Student: The target is a DUF559 domain-containing protein.

Target sequence: MDLELFLARRGGVARRSDILRAGFQRIQLDASVAAGRLYRPQRGVYAVFKADRDLLAAFRANGQLTCVSAARFYGLWVLHPPQALHLSCGNGVPKRGVIDHGACVHEATLAYPVAALADVLLHALRCLPELEALVMVQSATGAGQISVSFLRKKLIGNRNGRARAVLDLLIPRADSLLEVLAHTHFVRAGLKVRMHVDLPGVGEVDCLVEECLAVELDGSSHFEPKQIKKDHRRNKAGMLGGHLTLHYFYDDVVHQPKAMVEEIRALLHLWATGRFAPNHW

Starting minibinder: MKKRYRKLETTLQKGKKRKITLTFTYPKKNAKKIEKEHDKLTKELVKNLPVKKYKISRKVKDFEEDEE

Structure prediction before any mutation:
């Protein structure tokens, strides 16, 4: 394996000891630095010029990326990109310009300086605003990377009440961050909501509100085109009747949730006449 | 035996992305009565929504299915 490829697979940066342990020789490192293909950002660390800046900062601080700064290494959803670097620096040395979460308690599992997923999520639950922590945890538990019960057991105690409350907002399945956020907004507005409801003759809708309003959530403004995963029975007579479908987008759910809820309430008011209930024809 | 059905979708579109769709699926033999109700409900949606400027579009699809 090429030395530059080895580094690229590790975010473009690694300790000398890890490079040598992988079977590369010191003379290869020295030659690559002399040729200008690598550089040494600090003693015992080698990097390509396009190395991951967050990993470089973690090495410089002798710490690990955690919380929202670690999310991309686990494929977690992020509502708002981090404005500051979140690190776990277990040696007690103050770090300027970073948010230090203190020591990790779980053994790291990645080859780069990134905290274990359990620590990442516990730090996020204790640090981030409610909805930002929620989407990270929802993506991790939905992917089967960690269980809700495990996280809840780590959050026993008086100081973890806010973090535990975030876990109560989780739903069994969310296909995007919009789904867990919309669910939260609907429930807090006092609306009955079921997620991923299969309506025969229609397919699976993202949300069914008050057993009558179908809601579709489209993250197109946030890079994810809606996949055609719905039941291909859309043109079948398996469910004769009528329904109303509301289509909301990233900006509706994330930036204008009150307006979204108010529109739903207005339509539910019309619904009180029974005009949109499925009919037996 | 084959049964004939119709799916009628009326979409009220506000701006480029936000939309509301009223969808009816029904036996084609009942189309006259049911489409009249669809039109009535569409008018009520337009009357009671806070935005006066909608693009209104319709899609109709007929299909057949063995009934049992």
């Amino acid at each position: 394996m090429d030395l530059e490829l080895f580094l690229a697979r590790r975010g473009g940066v690694a300790r000398r000891s890890d490079i040598l342990r992988a079977g590369f020789q010191r003379i290869q490192l020295d030659a690559s630095v002399a040729a200008g293909r690598l550089y040494r950002p600090q003693r015992g660390v080698y990097a390509v010029f396009k190395a991951d800046r967050d990993l470089l900062a973690a090495f410089r601080a002798n710490g690990q990326l955690t919380c929202v700064s670690a999310a991309r290494f686990y494929g977690l959803w992020v509502l708002h990109p981090p404005q500051a670097l979140h690190l776990s620096c277990g040696n007690g040395v103050p770090k300027r310009g970073v948010i230090d979460h203190g020591a990790c308690v779980h053994e790291a599992t990645l080859a780069y300086p990134v905290a274990a997923l359990a620590d990442v999520l516990l730090h996020a639950l204790r640090c981030l605003p409610e909805l930002e922590a929620l989407v990270m945890v929802q993506s991790a538990t939905g992917a089967g990377q960690i269980s809700v019960s495990f996280l809840r057991k780590k959050l026993i105690g008086n100081r973890n009440g806010r973090a535990r409350a975030v876990l109560d907002l989780l739903i069994p399945r969310a296909d995007s961050l919009l789904e867990v956020l919309a669910h939260t907004h609907f429930v807090r507005a006092g609306l009955k909501v079921r997620m991923h409801v299969d309506l025969p003759g229609v397919g699976e809708v993202d949300c069914l509100v008050e057993e009558c309003l179908a809601v579709e959530l489209d993250g197109s403004s946030h890079f994810e085109p809606k996949q055609i995963k719905k039941d291909h029975r859309r043109n079948k007579a398996g469910m004769l009747g009528g329904h109303l479908t509301l289509h909301y987008f990233y900006d509706d759910v994330v930036h204008q949730p009150k307006a979204m809820v108010e529109e739903i309430r207005a339509l539910l008011h019309l619904w009180a006449t029974g005009r949109f209930a499925p009919n037996h024809w | 035996m084959k049964k004939r059905y119709r799916k009628l979708e009326t979409t009220l579109q506000k701006g480029k992305k936000r939309k509301i769709t009223l969808t009816f699926t029904y036996p084609k033999k009942n189309a006259k009565k049911i489409e009249k109700e669809h039109d009535k409900l569409t008018k009520e949606l337009v009357k009671n929504l806070p935005v006066k400027k909608y693009k209104i579009s319709r899609k109709v699809k007929d299909f057949e299915e063995d009934e049992e």

Tutor: All structures and binding effects discussed here are predicted, and none has been measured.

Student: What does Y5→G + R18→M + K40→S do to the binder?

Tutor: It ranks far worse than the start. Binder Y5 rests on target A237 and L240, which glycine cannot do without a side chain. R18 forms a salt bridge with target D252, whereas neutral methionine lies against E263. S40 gains a hydrogen bond to target R275, but the binder shifts. Throughout, residues numbered 200 or above are the target's.

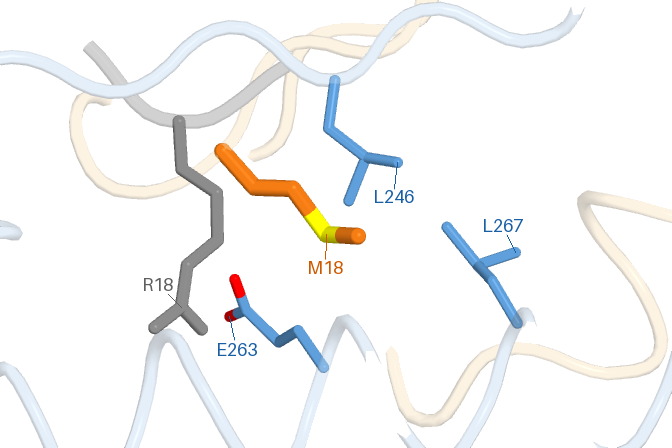
R18→M near target L246, E263 and L267, with the old binder overlaid on the new pose, the old side chain gray, the new orange and the target blue. Throughout, dashed lines are the polar contacts of just the one model drawn; the text goes by what most predictions agree on, which may be fewer bonds.

Student: And Y5→F + T21→G + E65→Y?

Tutor: The calculation strongly disfavors it. The binder docks differently: F5 has no lasting contact, the backbone at 21 pairs with target H247 instead of T245, and position 65 leaves K236 and A237 for I228 and K229. Glycine's flexibility may loosen the strand pairing. The start remains the incumbent.

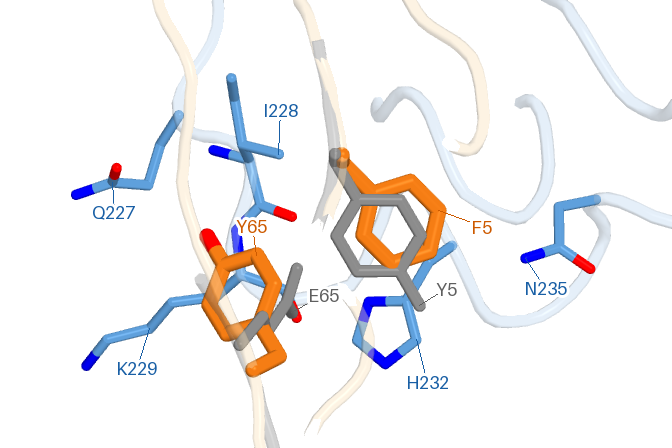
E65→Y and Y5→F, overlaid on the old binder, near target I228, K229 and H232.

Student: How does R18→Q + E44→V fare?

Tutor: It ranks better and becomes the incumbent, so both mutations carry forward. Q18 gives up the D252 salt bridge and lies against target H247. On the binder's helix, V44 loses glutamate's salt bridge to R275 and only grazes L270 and R275. Those bridges seem dispensable, perhaps because exposed charges are already well solvated, but the contacts don't explain the gain.

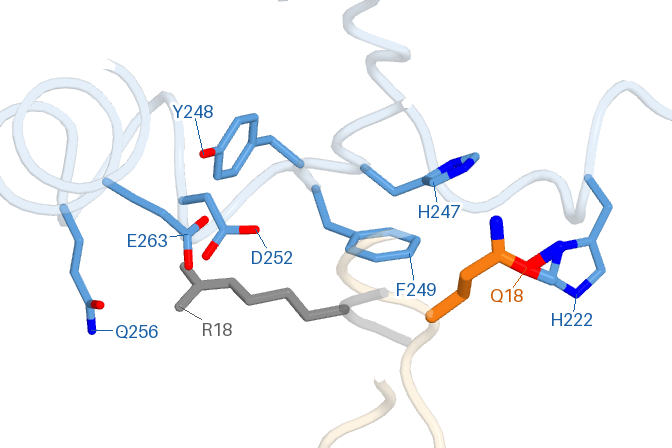
R18→Q near target H247, F249 and D252.

Student: What about F24→D + V44→G?

Tutor: That mutant is predicted to be very harmful. F24, on the binder's second strand, contacts target G242 and W281. Aspartate stays against G242 and adds a salt bridge to R275, but the pose moves and both it and binder Y26 lose W281. G44 merely brushes L270 and may weaken the helix.

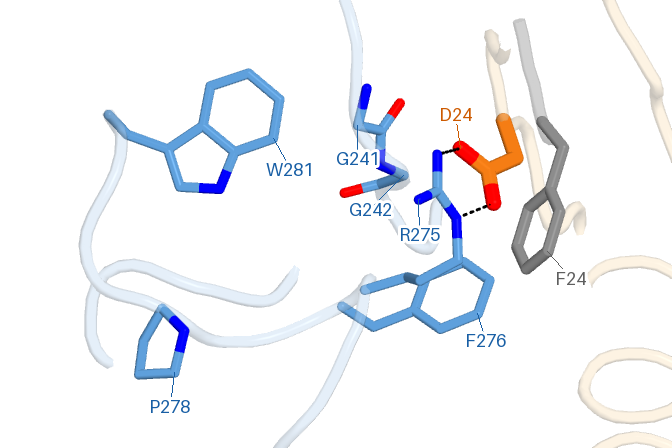
F24→D near target G242, R275 and W281.

Student: Next is T21→I + F24→D + L41→F.

Tutor: It ranks far below the incumbent. The backbone at 21 abandons target T245 for K226 and I228, and binder K19 loses its pairing with H247. D24 now meets H232, while F41 adds I228 to leucine's contact with F276. Losing the original strand alignment is a plausible cause.

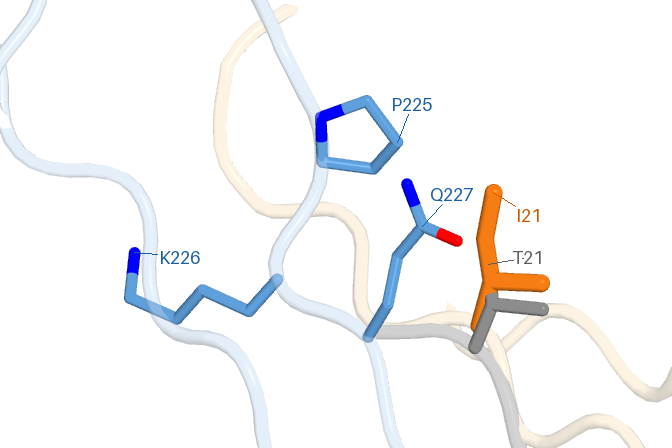
T21→I, overlaid on the old binder, near target P225, K226 and Q227.

Student: What happens with Y5→R + K19→T + E65→Q?

Tutor: It is heavily disfavored, and no reliable pose emerges. In the incumbent, Y5 leans on target L240, K19 pairs with H247 and forms a salt bridge with E263, and E65 has no stable partner. Threonine cannot make that bridge, and arginine may suit a leucine surface poorly.

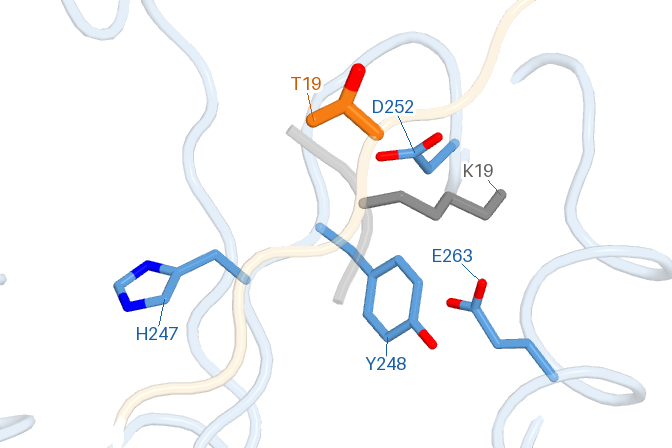
K19→T near target H247, D252 and E263.

Student: And E65→R + D66→V, on the third strand?

Tutor: The calculation ranks it much worse. V66 loses aspartate's contact with target R234, and R65 only skims K229, K230, D231 and L240 as the binder moves. Removing two acidic residues and adding a basic one probably fits badly beside this positively charged stretch.

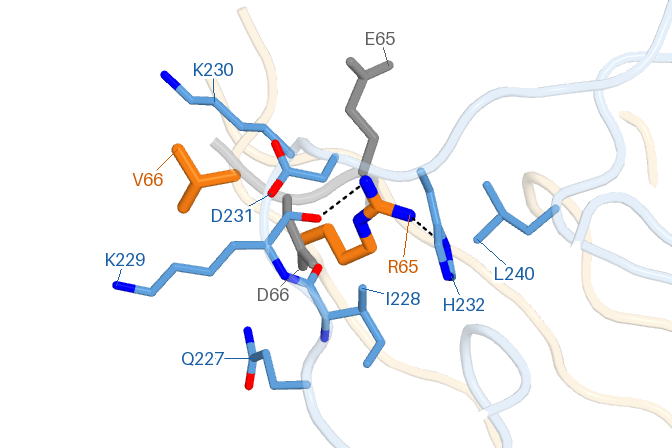
E65→R and D66→V near target K229, K230, D231 and L240.

Student: How about T21→I + L45→I?

Tutor: The predicted harm is large. I21 keeps its backbone pairing with target T245 and adds contact with H247. Helix residue 45 trades L244 and F276 for L267, and binder Y26 loses W281. Isoleucine branches close to the backbone and may fit the helix less well, though T21→I could equally be responsible.

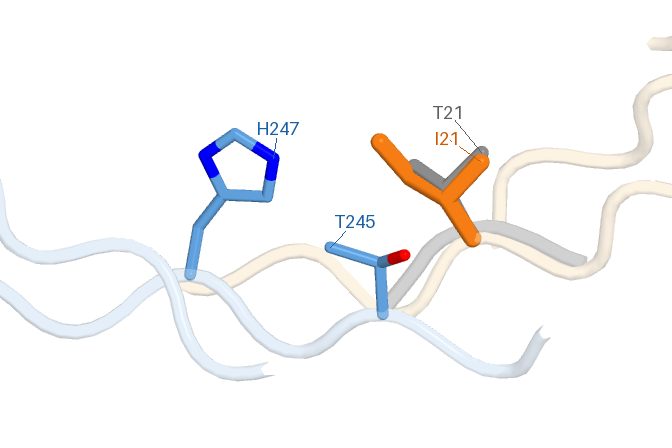
T21→I beside target T245 and H247.

Student: What does K17→P + L41→Y + L45→Q give?

Tutor: A far worse rank, with no dependable placement. K17 had rested on target F249, L41 on F276, and L45 on L244 and F276. Polar groups may be costly on that hydrophobic helix face, and proline could distort the loop at 17.

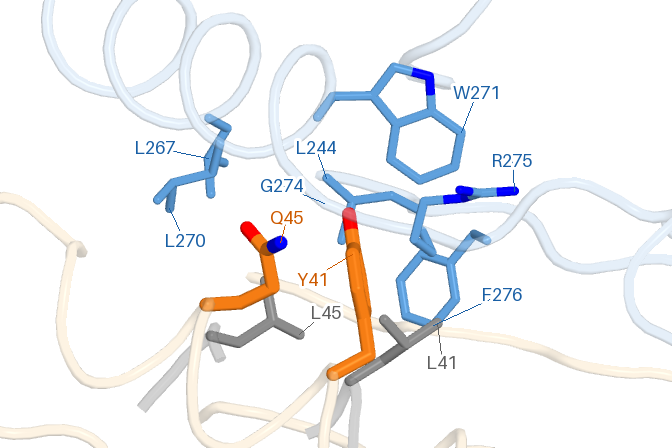
L41→Y and L45→Q near target L244, L270 and F276.

Student: And L22→K + Y26→H + I34→M?

Tutor: This mutant is sharply disfavored, and its pose is uncertain. The incumbent sets L22 against target L244 and F276, with Y26 and I34 against W281. Lysine would bring a charge into a greasy patch, a likely penalty, but all three contacts are disturbed together.

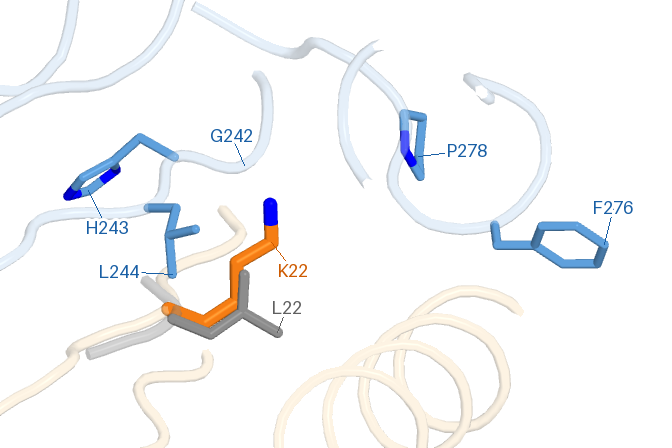
L22→K near target H243, L244 and F276.

Student: What of V44→G + N48→A + F63→W?

Tutor: It too ranks far worse, without a trustworthy pose. N48 had lain against target L270, while V44 brushed L270 and R275, and F63 grazed R234. These modest contacts explain little, although glycine may again destabilize the helix.

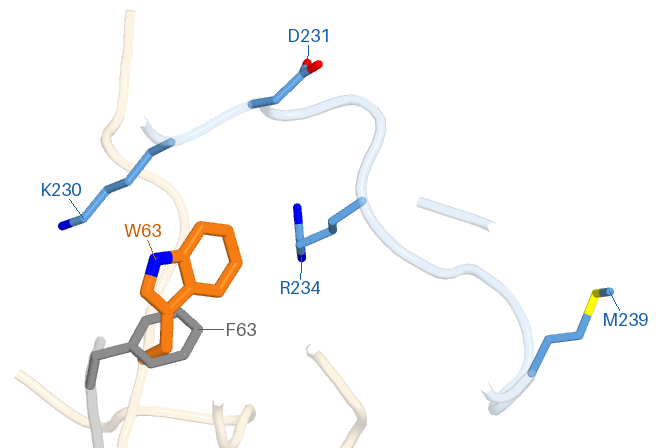
F63→W near target D231, R234 and M239.

Student: Consider K7→Y + L41→P + Y54→P.

Tutor: It is predicted to do considerable harm. Y7, like lysine, only skims target G201, now also F223. P41 still reaches F276, and P54 loses a faint contact with E263. The shifted binder gains polar contacts elsewhere, but proline lacks the backbone hydrogen a helix needs, so P41 is a plausible culprit.

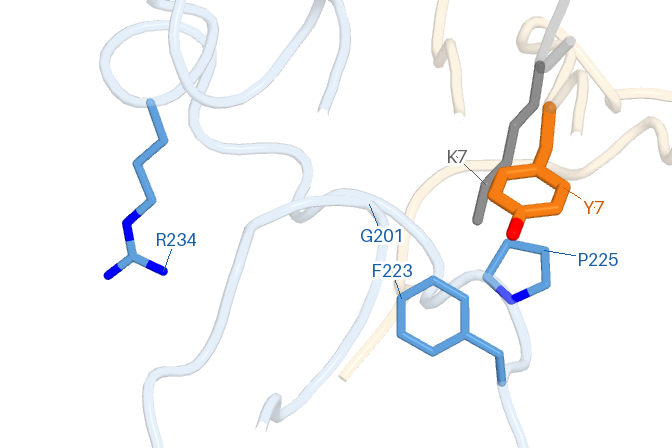
K7→Y near target G201, F223 and P225.

Student: How does F24→D + T25→V + L41→F do?

Tutor: The calculation favors it, and it becomes the incumbent. Where L41 touched only target F276, F41 nestles among L244, L270, W271, G274 and R275. D24 exchanges G242 and W281 for a salt bridge with R275. V25 keeps threonine's contact with L240 and backbone pairing with G241, but drops M239 and W281. In the shifted pose, binder L22 also reaches W271.

The aromatic ring probably fills this hydrophobic patch well. Yet F24→D + L41→F ranked far worse alongside T21→I, so context matters and no single mutation earns the credit.

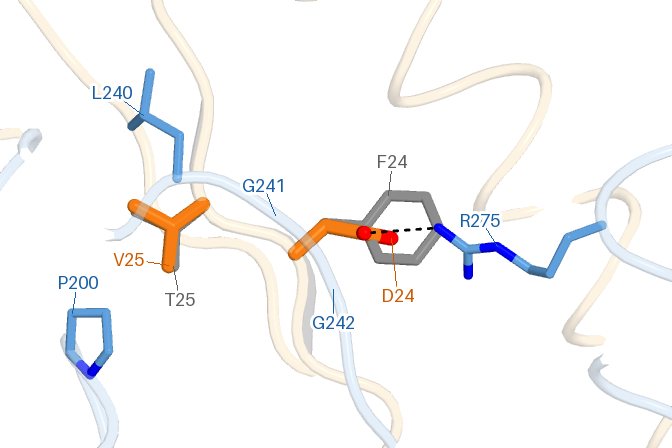
T25→V and F24→D, overlaid on the old binder, near target L240, G241 and R275.

Student: What about Y26→L + F41→V + E65→L?

Tutor: It falls far behind the new incumbent. V41 touches only target F276, apparently too small to cover the ring's patch. L26 loses a light contact with L240. E65 had contacted K236 and hydrogen-bonded to the A237 backbone, whereas leucine ends up at I228 and K229 as the binder moves.

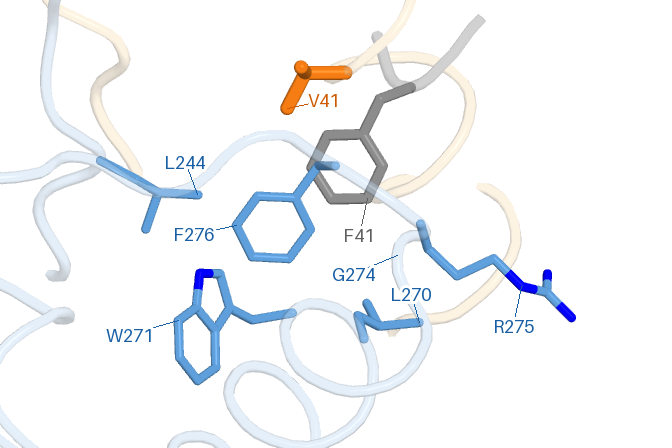
F41→V near target L244, L270, W271 and F276.

Student: And E37→D + N48→S?

Tutor: That is predicted to be harmless, ranking about level, so the incumbent stays unchanged. E37 has no regular partner, while D37 forms a salt bridge with target R275 and a hydrogen bond to the F276 backbone. S48 retains asparagine's contact with L270. Extra polar contacts need not improve the prediction.

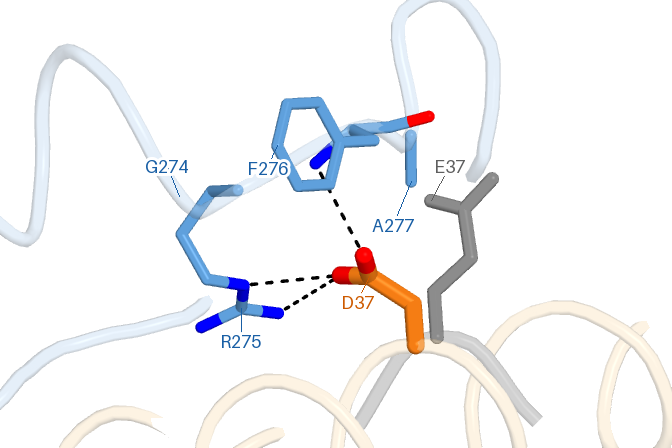
E37→D near target R275 and F276.

Student: What does T21→I + F63→W do?

Tutor: It is strongly disfavored. I21 again pairs with target T245 and touches H247, but W63 leaves phenylalanine's place against N235 and K236 and just grazes R233. The pose shifts, and binder K7 loses G201. The larger ring may not fit, though its effect cannot be separated from that of I21.

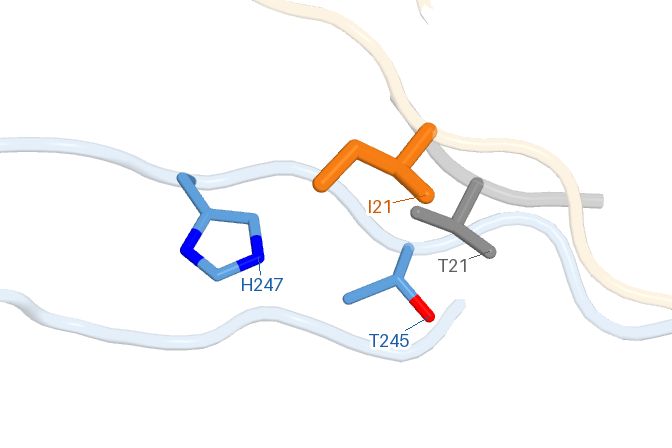
T21→I next to target T245 and H247.

Student: Which design is best overall?

Tutor: The one carrying R18→Q + F24→D + T25→V + L41→F + E44→V. It ranks far better than the start, with a confidently predicted interface.

Final sequence: MKKRYRKLETTLQKGKKQKITLTDVYPKKNAKKIEKEHDKFTKVLVKNLPVKKYKISRKVKDFEEDEE

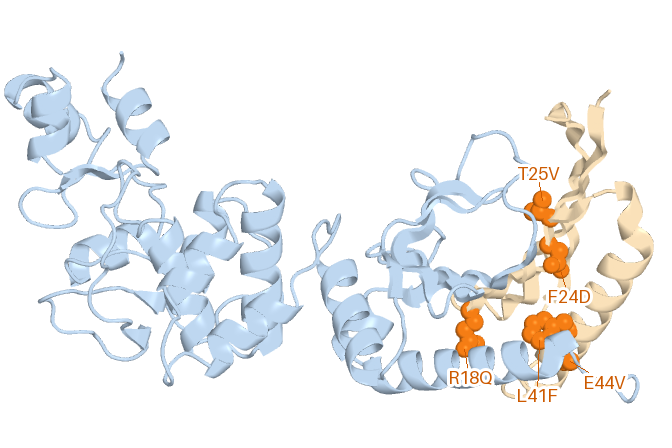
The whole final complex, with the target pale blue, the binder pale orange and side chains changed from the start as orange spheres.

Student: So what does this target want from a binder?

Tutor: The predictions favor a strand whose backbone at 21, 23 and 25 pairs with target T245, H243 and G241. Hydrophobic side chains support it: I20 against L246 and L267, L22 against L244 and W271, and V25, P27 and Y5 against L240. From the helix, they favor phenylalanine at 41 in the patch around L244, L270 and W271, combined with V25 and an acidic D24 facing R275. At the edges, K17 meets D252, while F63 and E65 lie along N235 to A237.

They argue against glycine or proline in the helix, charge at 22, a small residue at 41, and replacing Y5, T21, L45 or E65. Every mutation came with others, so these preferences are inferences from combinations.